The target was the alkylphosphonate utilization protein from Flavobacteriaceae, possibly a single domain of it.

Target sequence: EDDENKVIHRDVNGVILSTGDSVVLIKDLKVKGSSMVAKQGTSVRNIRLDHENAEYIEGRVDGQTIVIITQYVKKI

Starting nanobody (VHH), numbered sequentially: QVQLQESGGGLVQPGGSLRLSCAASGDISSFFAMGWYRQSPGKQRELVATIFRRGVTVHVYSVKGRFTISRENAKNAWYLQMNSLKPEDTGVYYCHAEDYQGAESWGQGTQVTVSS

All structures and binding outcomes here came from prediction, and none was measured.

## Step 1: F32M

Replacing the binder's Phe32, in CDR1, with methionine was predicted to be very harmful. The ring had rested against target Ser22, Ser43, Arg45 and Ile76, and the variant could not be placed reliably. A flexible chain probably could not substitute for that broad, rigid surface. The starting design remained the current lead.

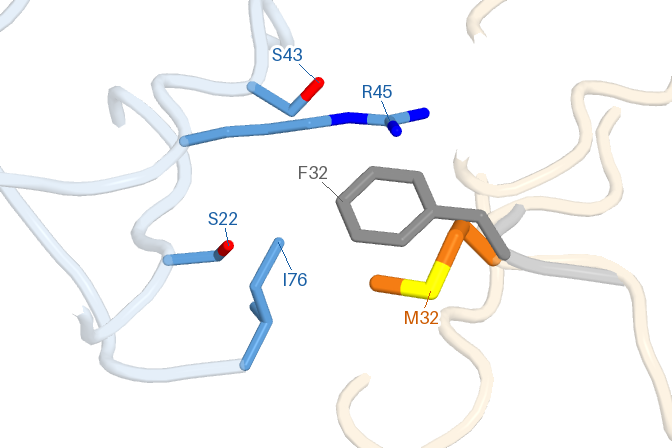
F32M laid onto the earlier pose near target Ser22, Ser43, Arg45 and Ile76, with the old side chain gray, the new one orange and target residues blue. In every panel, a dashed line is a polar contact in that particular model; only those that persist from model to model count as bonds in the text.

## Step 2: G102S

G102S, in CDR3, was predicted to be severely harmful and was discarded. Gly102 had only grazed target Arg45, yet the serine variant had no dependable binding pose. So faint a contact did not explain the loss.

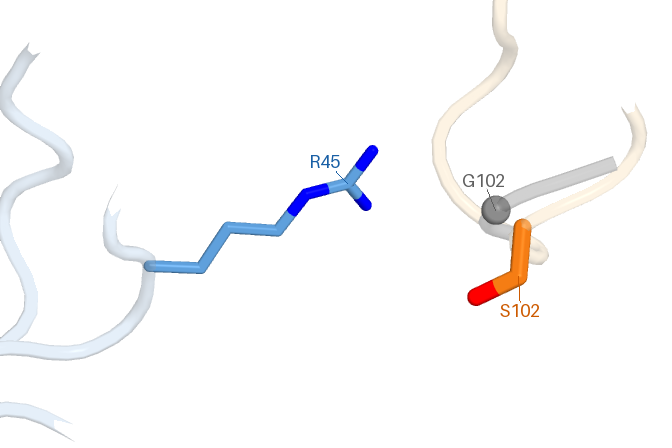
G102S overlaid on the earlier pose, beside target Arg45.

## Step 3: Y100M

The CDR3 replacement Y100M was predicted to be helpful, and it joined the current lead. Tyrosine and methionine made the same backbone hydrogen bond to target Arg45. That bond evidently did not need an aromatic side chain, but the contacts gave no reason for the gain.

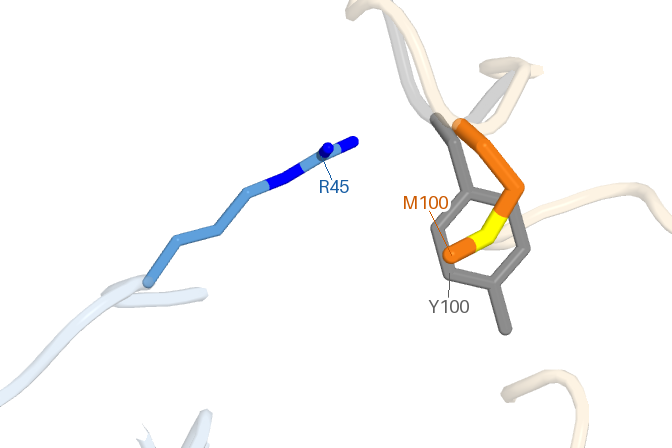
Y100M with target Arg45.

## Step 4: F52L+E98G

Together, F52L in CDR2 and E98G in CDR3 were predicted to be very harmful, and neither was kept. The binder's Phe52 had covered target Val24, Ser43 and Ile76, while its Glu98 formed a salt bridge with target Arg45. With the ring and the negative charge gone, no reliable pose emerged. Either loss could have been responsible.

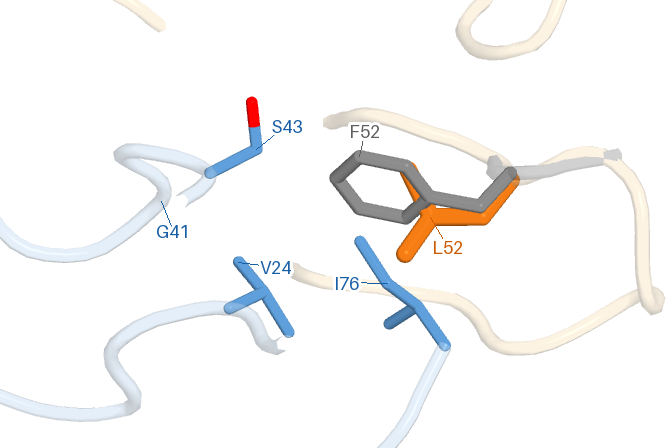
F52L laid onto the earlier pose near target Val24, Gly41, Ser43 and Ile76.

## Step 5: G102Y

G102Y was predicted to be harmless but brought no clear gain, so the current lead stood. Tyrosine lay against target Arg45, which glycine had only brushed. Aromatic rings often pair well with arginine, though this contact seemed to add little. Its tolerance also argued against simple crowding as the trouble with serine.

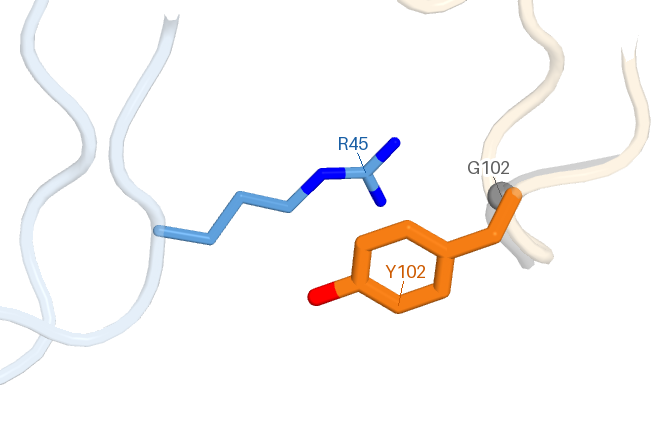
G102Y beside target Arg45.

## Step 6: Q101S

Shortening CDR3's Gln101 to serine was predicted to be harmless, with no real change, and was not adopted. Both residues made only marginal contact with target Arg45, suggesting that this side chain contributed little.

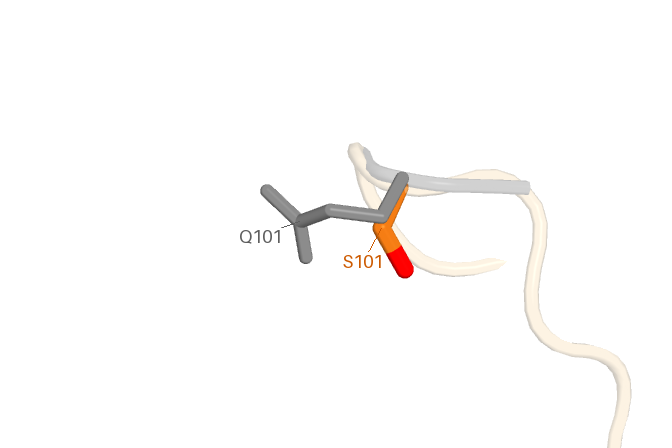
Q101S, with no target residue close enough to be drawn.

## Step 7: R54Y

In CDR2, R54Y was predicted to be highly harmful and was dropped. The binder's Arg54 had hydrogen-bonded to the backbone of target Ile76, while sitting near the like charge of target Lys75. Tyrosine removed that charge but left no trustworthy pose. Arginine's long reach and hydrogen bond may have outweighed any repulsion.

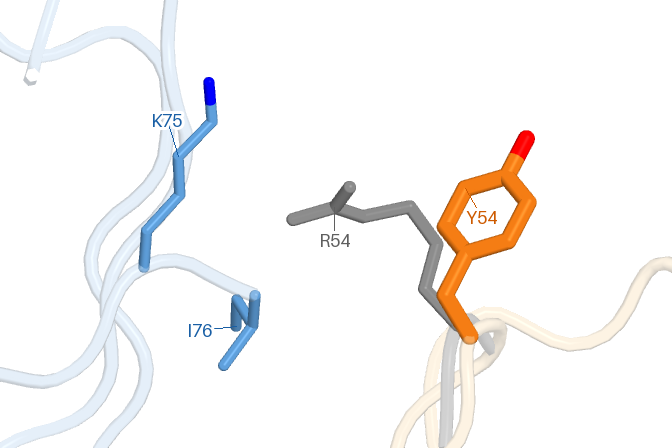
R54Y overlaid on the earlier pose near target Lys75 and Ile76.

## Step 8: V58M+G102Y

Combining V58M in CDR2 with G102Y was predicted to be helpful, and both entered the current lead. Val58 had touched target Val24, and the longer methionine also reached target Gln40 and Gly41. Tyr102 again lay against target Arg45, while the binder's His59 lost its backbone hydrogen bond to target Gln40. Since G102Y alone had changed little, the wider packing at position 58 was the likelier source of the gain.

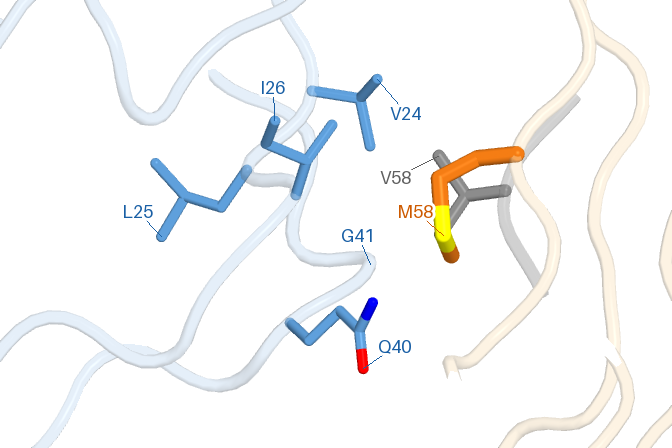
V58M among target Val24, Leu25, Ile26, Gln40 and Gly41.

## Step 9: M58T

M58T was predicted to be harmful, so methionine stayed. Where Met58 had spanned target Val24, Gln40 and Gly41, threonine just skimmed target Val24 and Lys74. A short, partly polar side chain seemed unable to cover this patch.

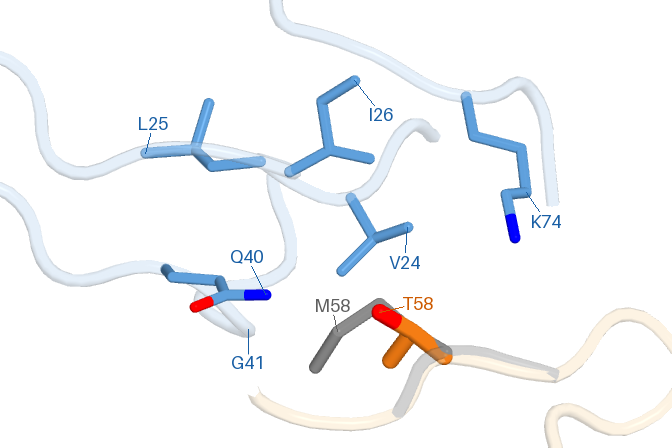
M58T near target Val24, Leu25, Ile26, Gln40, Gly41 and Lys74.

## Step 10: T57I+Y102N

The pair T57I, in CDR2, and Y102N was predicted to be harmful and was set aside. Ile57 kept threonine's backbone hydrogen bond to target Lys74, and Asn102 traded ring packing on target Arg45 for a hydrogen bond. The binder's Met58 also lost contact with target Val24. That may have mattered, but the two replacements could not be judged separately.

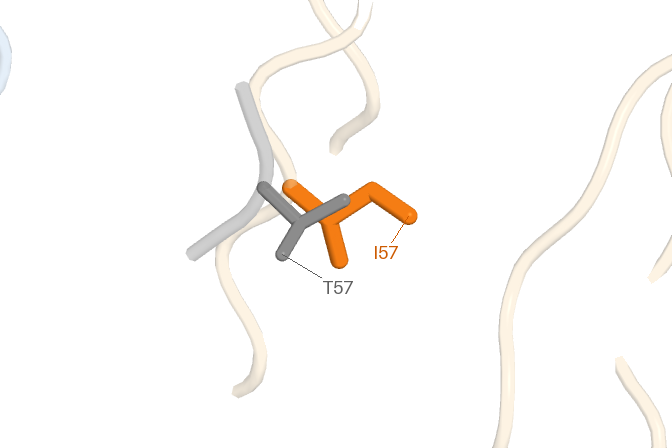
T57I, with no target residue near enough to be shown.

## Step 11: R54I+Y102K

R54I+Y102K was predicted to be very harmful, leaving the current lead unchanged. Arg54 had leaned on target Ile76 and bonded to its backbone, and Tyr102 had rested on target Arg45. The variant had no credible pose. Isoleucine's side chain cannot donate a hydrogen bond, and lysine would bring a positive charge toward target Arg45, so either might have contributed.

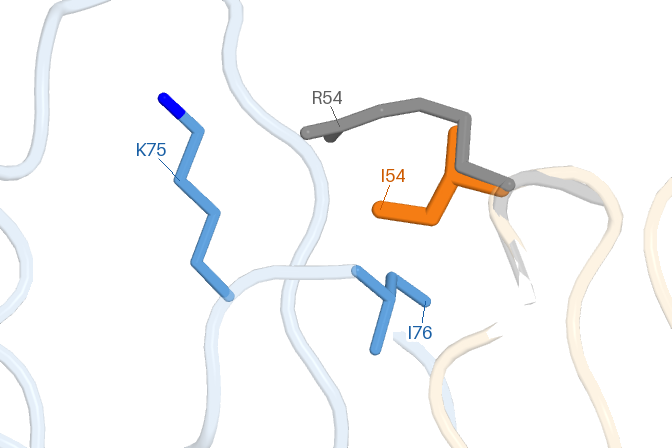
R54I laid onto the earlier pose near target Lys75 and Ile76.

## Step 12: R54Y+Y102G

With R54Y and Y102G together, the change was predicted to be severely harmful and was rejected. The binder gave up the side chains that had engaged target Ile76 and Arg45, and it could not be positioned reliably. Glycine had been tolerated at 102 before, whereas R54Y alone had been very harmful, so losing Arg54 was the likelier cause.

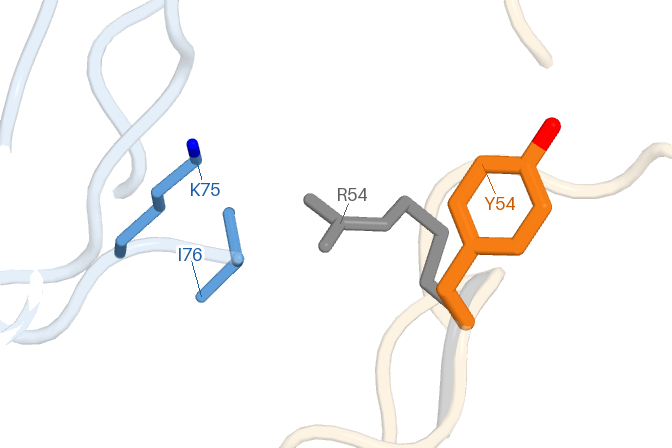
R54Y superimposed on the earlier pose beside target Lys75 and Ile76.

## Step 13: F32S

F32S was predicted to be highly harmful, and Phe32 was retained. Serine held no stable contact where the ring had met target Ser22, Ser43, Arg45 and Ile76. The binder's Asp99 and Met100 also lost their backbone hydrogen bonds to target Arg45, suggesting that the ring helped keep CDR3 aligned with that residue.

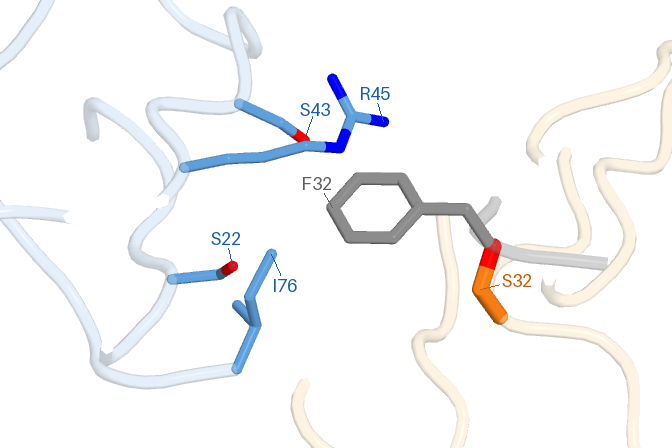
F32S near target Ser22, Ser43, Arg45 and Ile76.

## Step 14: M58F

Replacing Met58 with phenylalanine was predicted to be helpful, and this variant became the current lead. The ring kept methionine's contacts with target Val24, Gln40 and Gly41 and added target Ile26. A large, flat side chain probably suited the nonpolar valine and isoleucine, and the space left by a glycine.

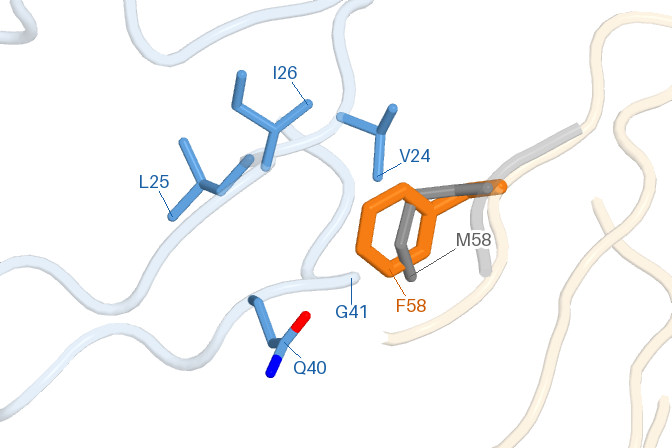
M58F among target Val24, Leu25, Ile26, Gln40 and Gly41.

## Step 15: F52N

F52N was predicted to be very harmful and was not carried forward. Phe52 had lain across target Val24, Ser43 and Ile76, and with asparagine no convincing pose was found. A small polar amide was presumably poor cover for this largely hydrophobic surface.

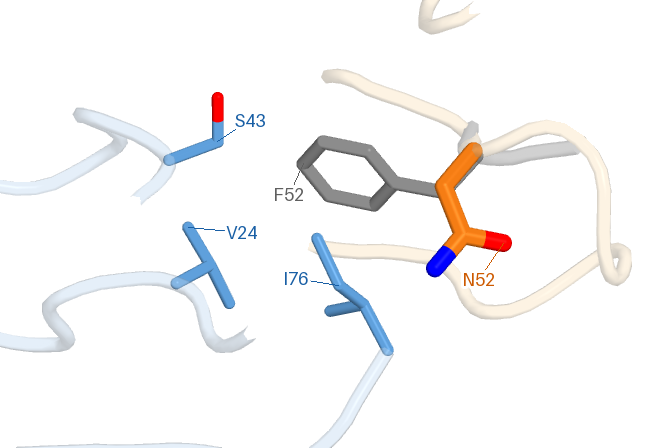
F52N laid onto the earlier pose near target Val24, Ser43 and Ile76.

## Step 16: F32A

Trimming Phe32 to alanine was predicted to be severely harmful, so the current lead held. Of the ring's contacts with target Ser22, Ser43, Arg45 and Ile76, only a faint touch on Arg45 survived. The binder's Phe52 also came away from target Ser43, hinting that the two rings supported each other.

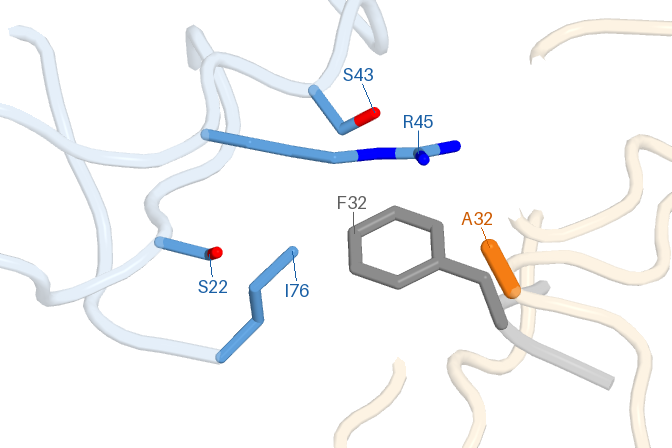
F32A beside target Ser22, Ser43, Arg45 and Ile76.

## Step 17: F58L

F58L was predicted to be harmful and was discarded. Leucine kept target Ile26 but let go of target Val24, Gln40 and Gly41. The binder's Phe52 lost target Ser43, and its framework residues Leu47 and Val60 lost target Gly41 and Gln40, respectively. Reach and shape seemed to matter here as well as hydrophobicity.

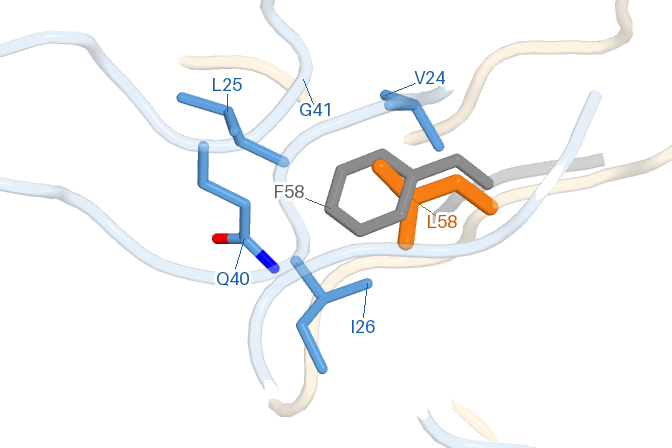
F58L near target Val24, Leu25, Ile26, Gln40 and Gly41.

## Step 18: F32L

The replacement F32L was predicted to be very harmful, and phenylalanine stayed. Leucine maintained none of the ring's target contacts. The binder's Phe52 separated from target Ser43, and its Asp99 and Met100 lost their backbone hydrogen bonds to target Arg45. As with methionine, a sizeable nonpolar side chain apparently could not do the ring's job.

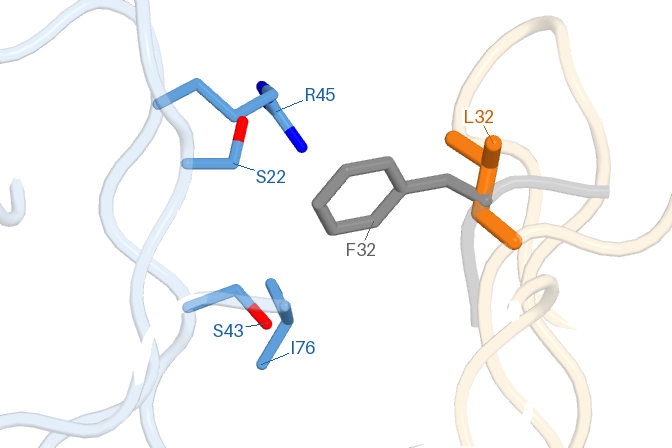
F32L with target Ser22, Ser43, Arg45 and Ile76.

## The final design

The best design came from step 14 and carried V58F+Y100M+G102Y relative to the start. It was predicted to bind far better than the starting nanobody, with a confidently modelled interface.

Final sequence: QVQLQESGGGLVQPGGSLRLSCAASGDISSFFAMGWYRQSPGKQRELVATIFRRGVTFHVYSVKGRFTISRENAKNAWYLQMNSLKPEDTGVYYCHAEDMQYAESWGQGTQVTVSS

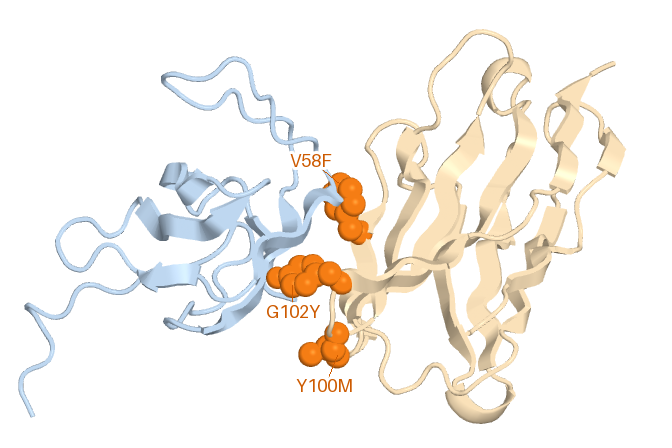
The whole final complex, with the target pale blue, the binder pale orange and the side chains that differ from the start as orange spheres.

## What the predictions favored

The predictions favored three aromatic rings from the binder. Phe32 covered target Ser22, Ser43, Arg45 and Ile76, Phe52 covered target Val24, Ser43 and Ile76, and Phe58 covered target Val24, Ile26, Gln40 and Gly41. At binder position 58, phenylalanine did best, and methionine did better than threonine. The binder's Leu47, Val56 and Val60 added packing but were never varied.

Around these rings, the favored binder kept Arg54 bonded to the backbone of target Ile76, and Thr57 in a backbone hydrogen bond with target Lys74. CDR3 engaged target Arg45 through Glu98's salt bridge, which was never tested alone, and backbone hydrogen bonds from Asp99 and Met100. Methionine was preferred to tyrosine at binder position 100, while 101 accepted serine and 102 accepted glycine or tyrosine.

The predictions argued against nonaromatic residues at binder positions 32 and 52, threonine or leucine at 58, replacing Arg54, and serine at 102. Asparagine and lysine at 102 appeared only in harmful pairs, so their own effects remained uncertain.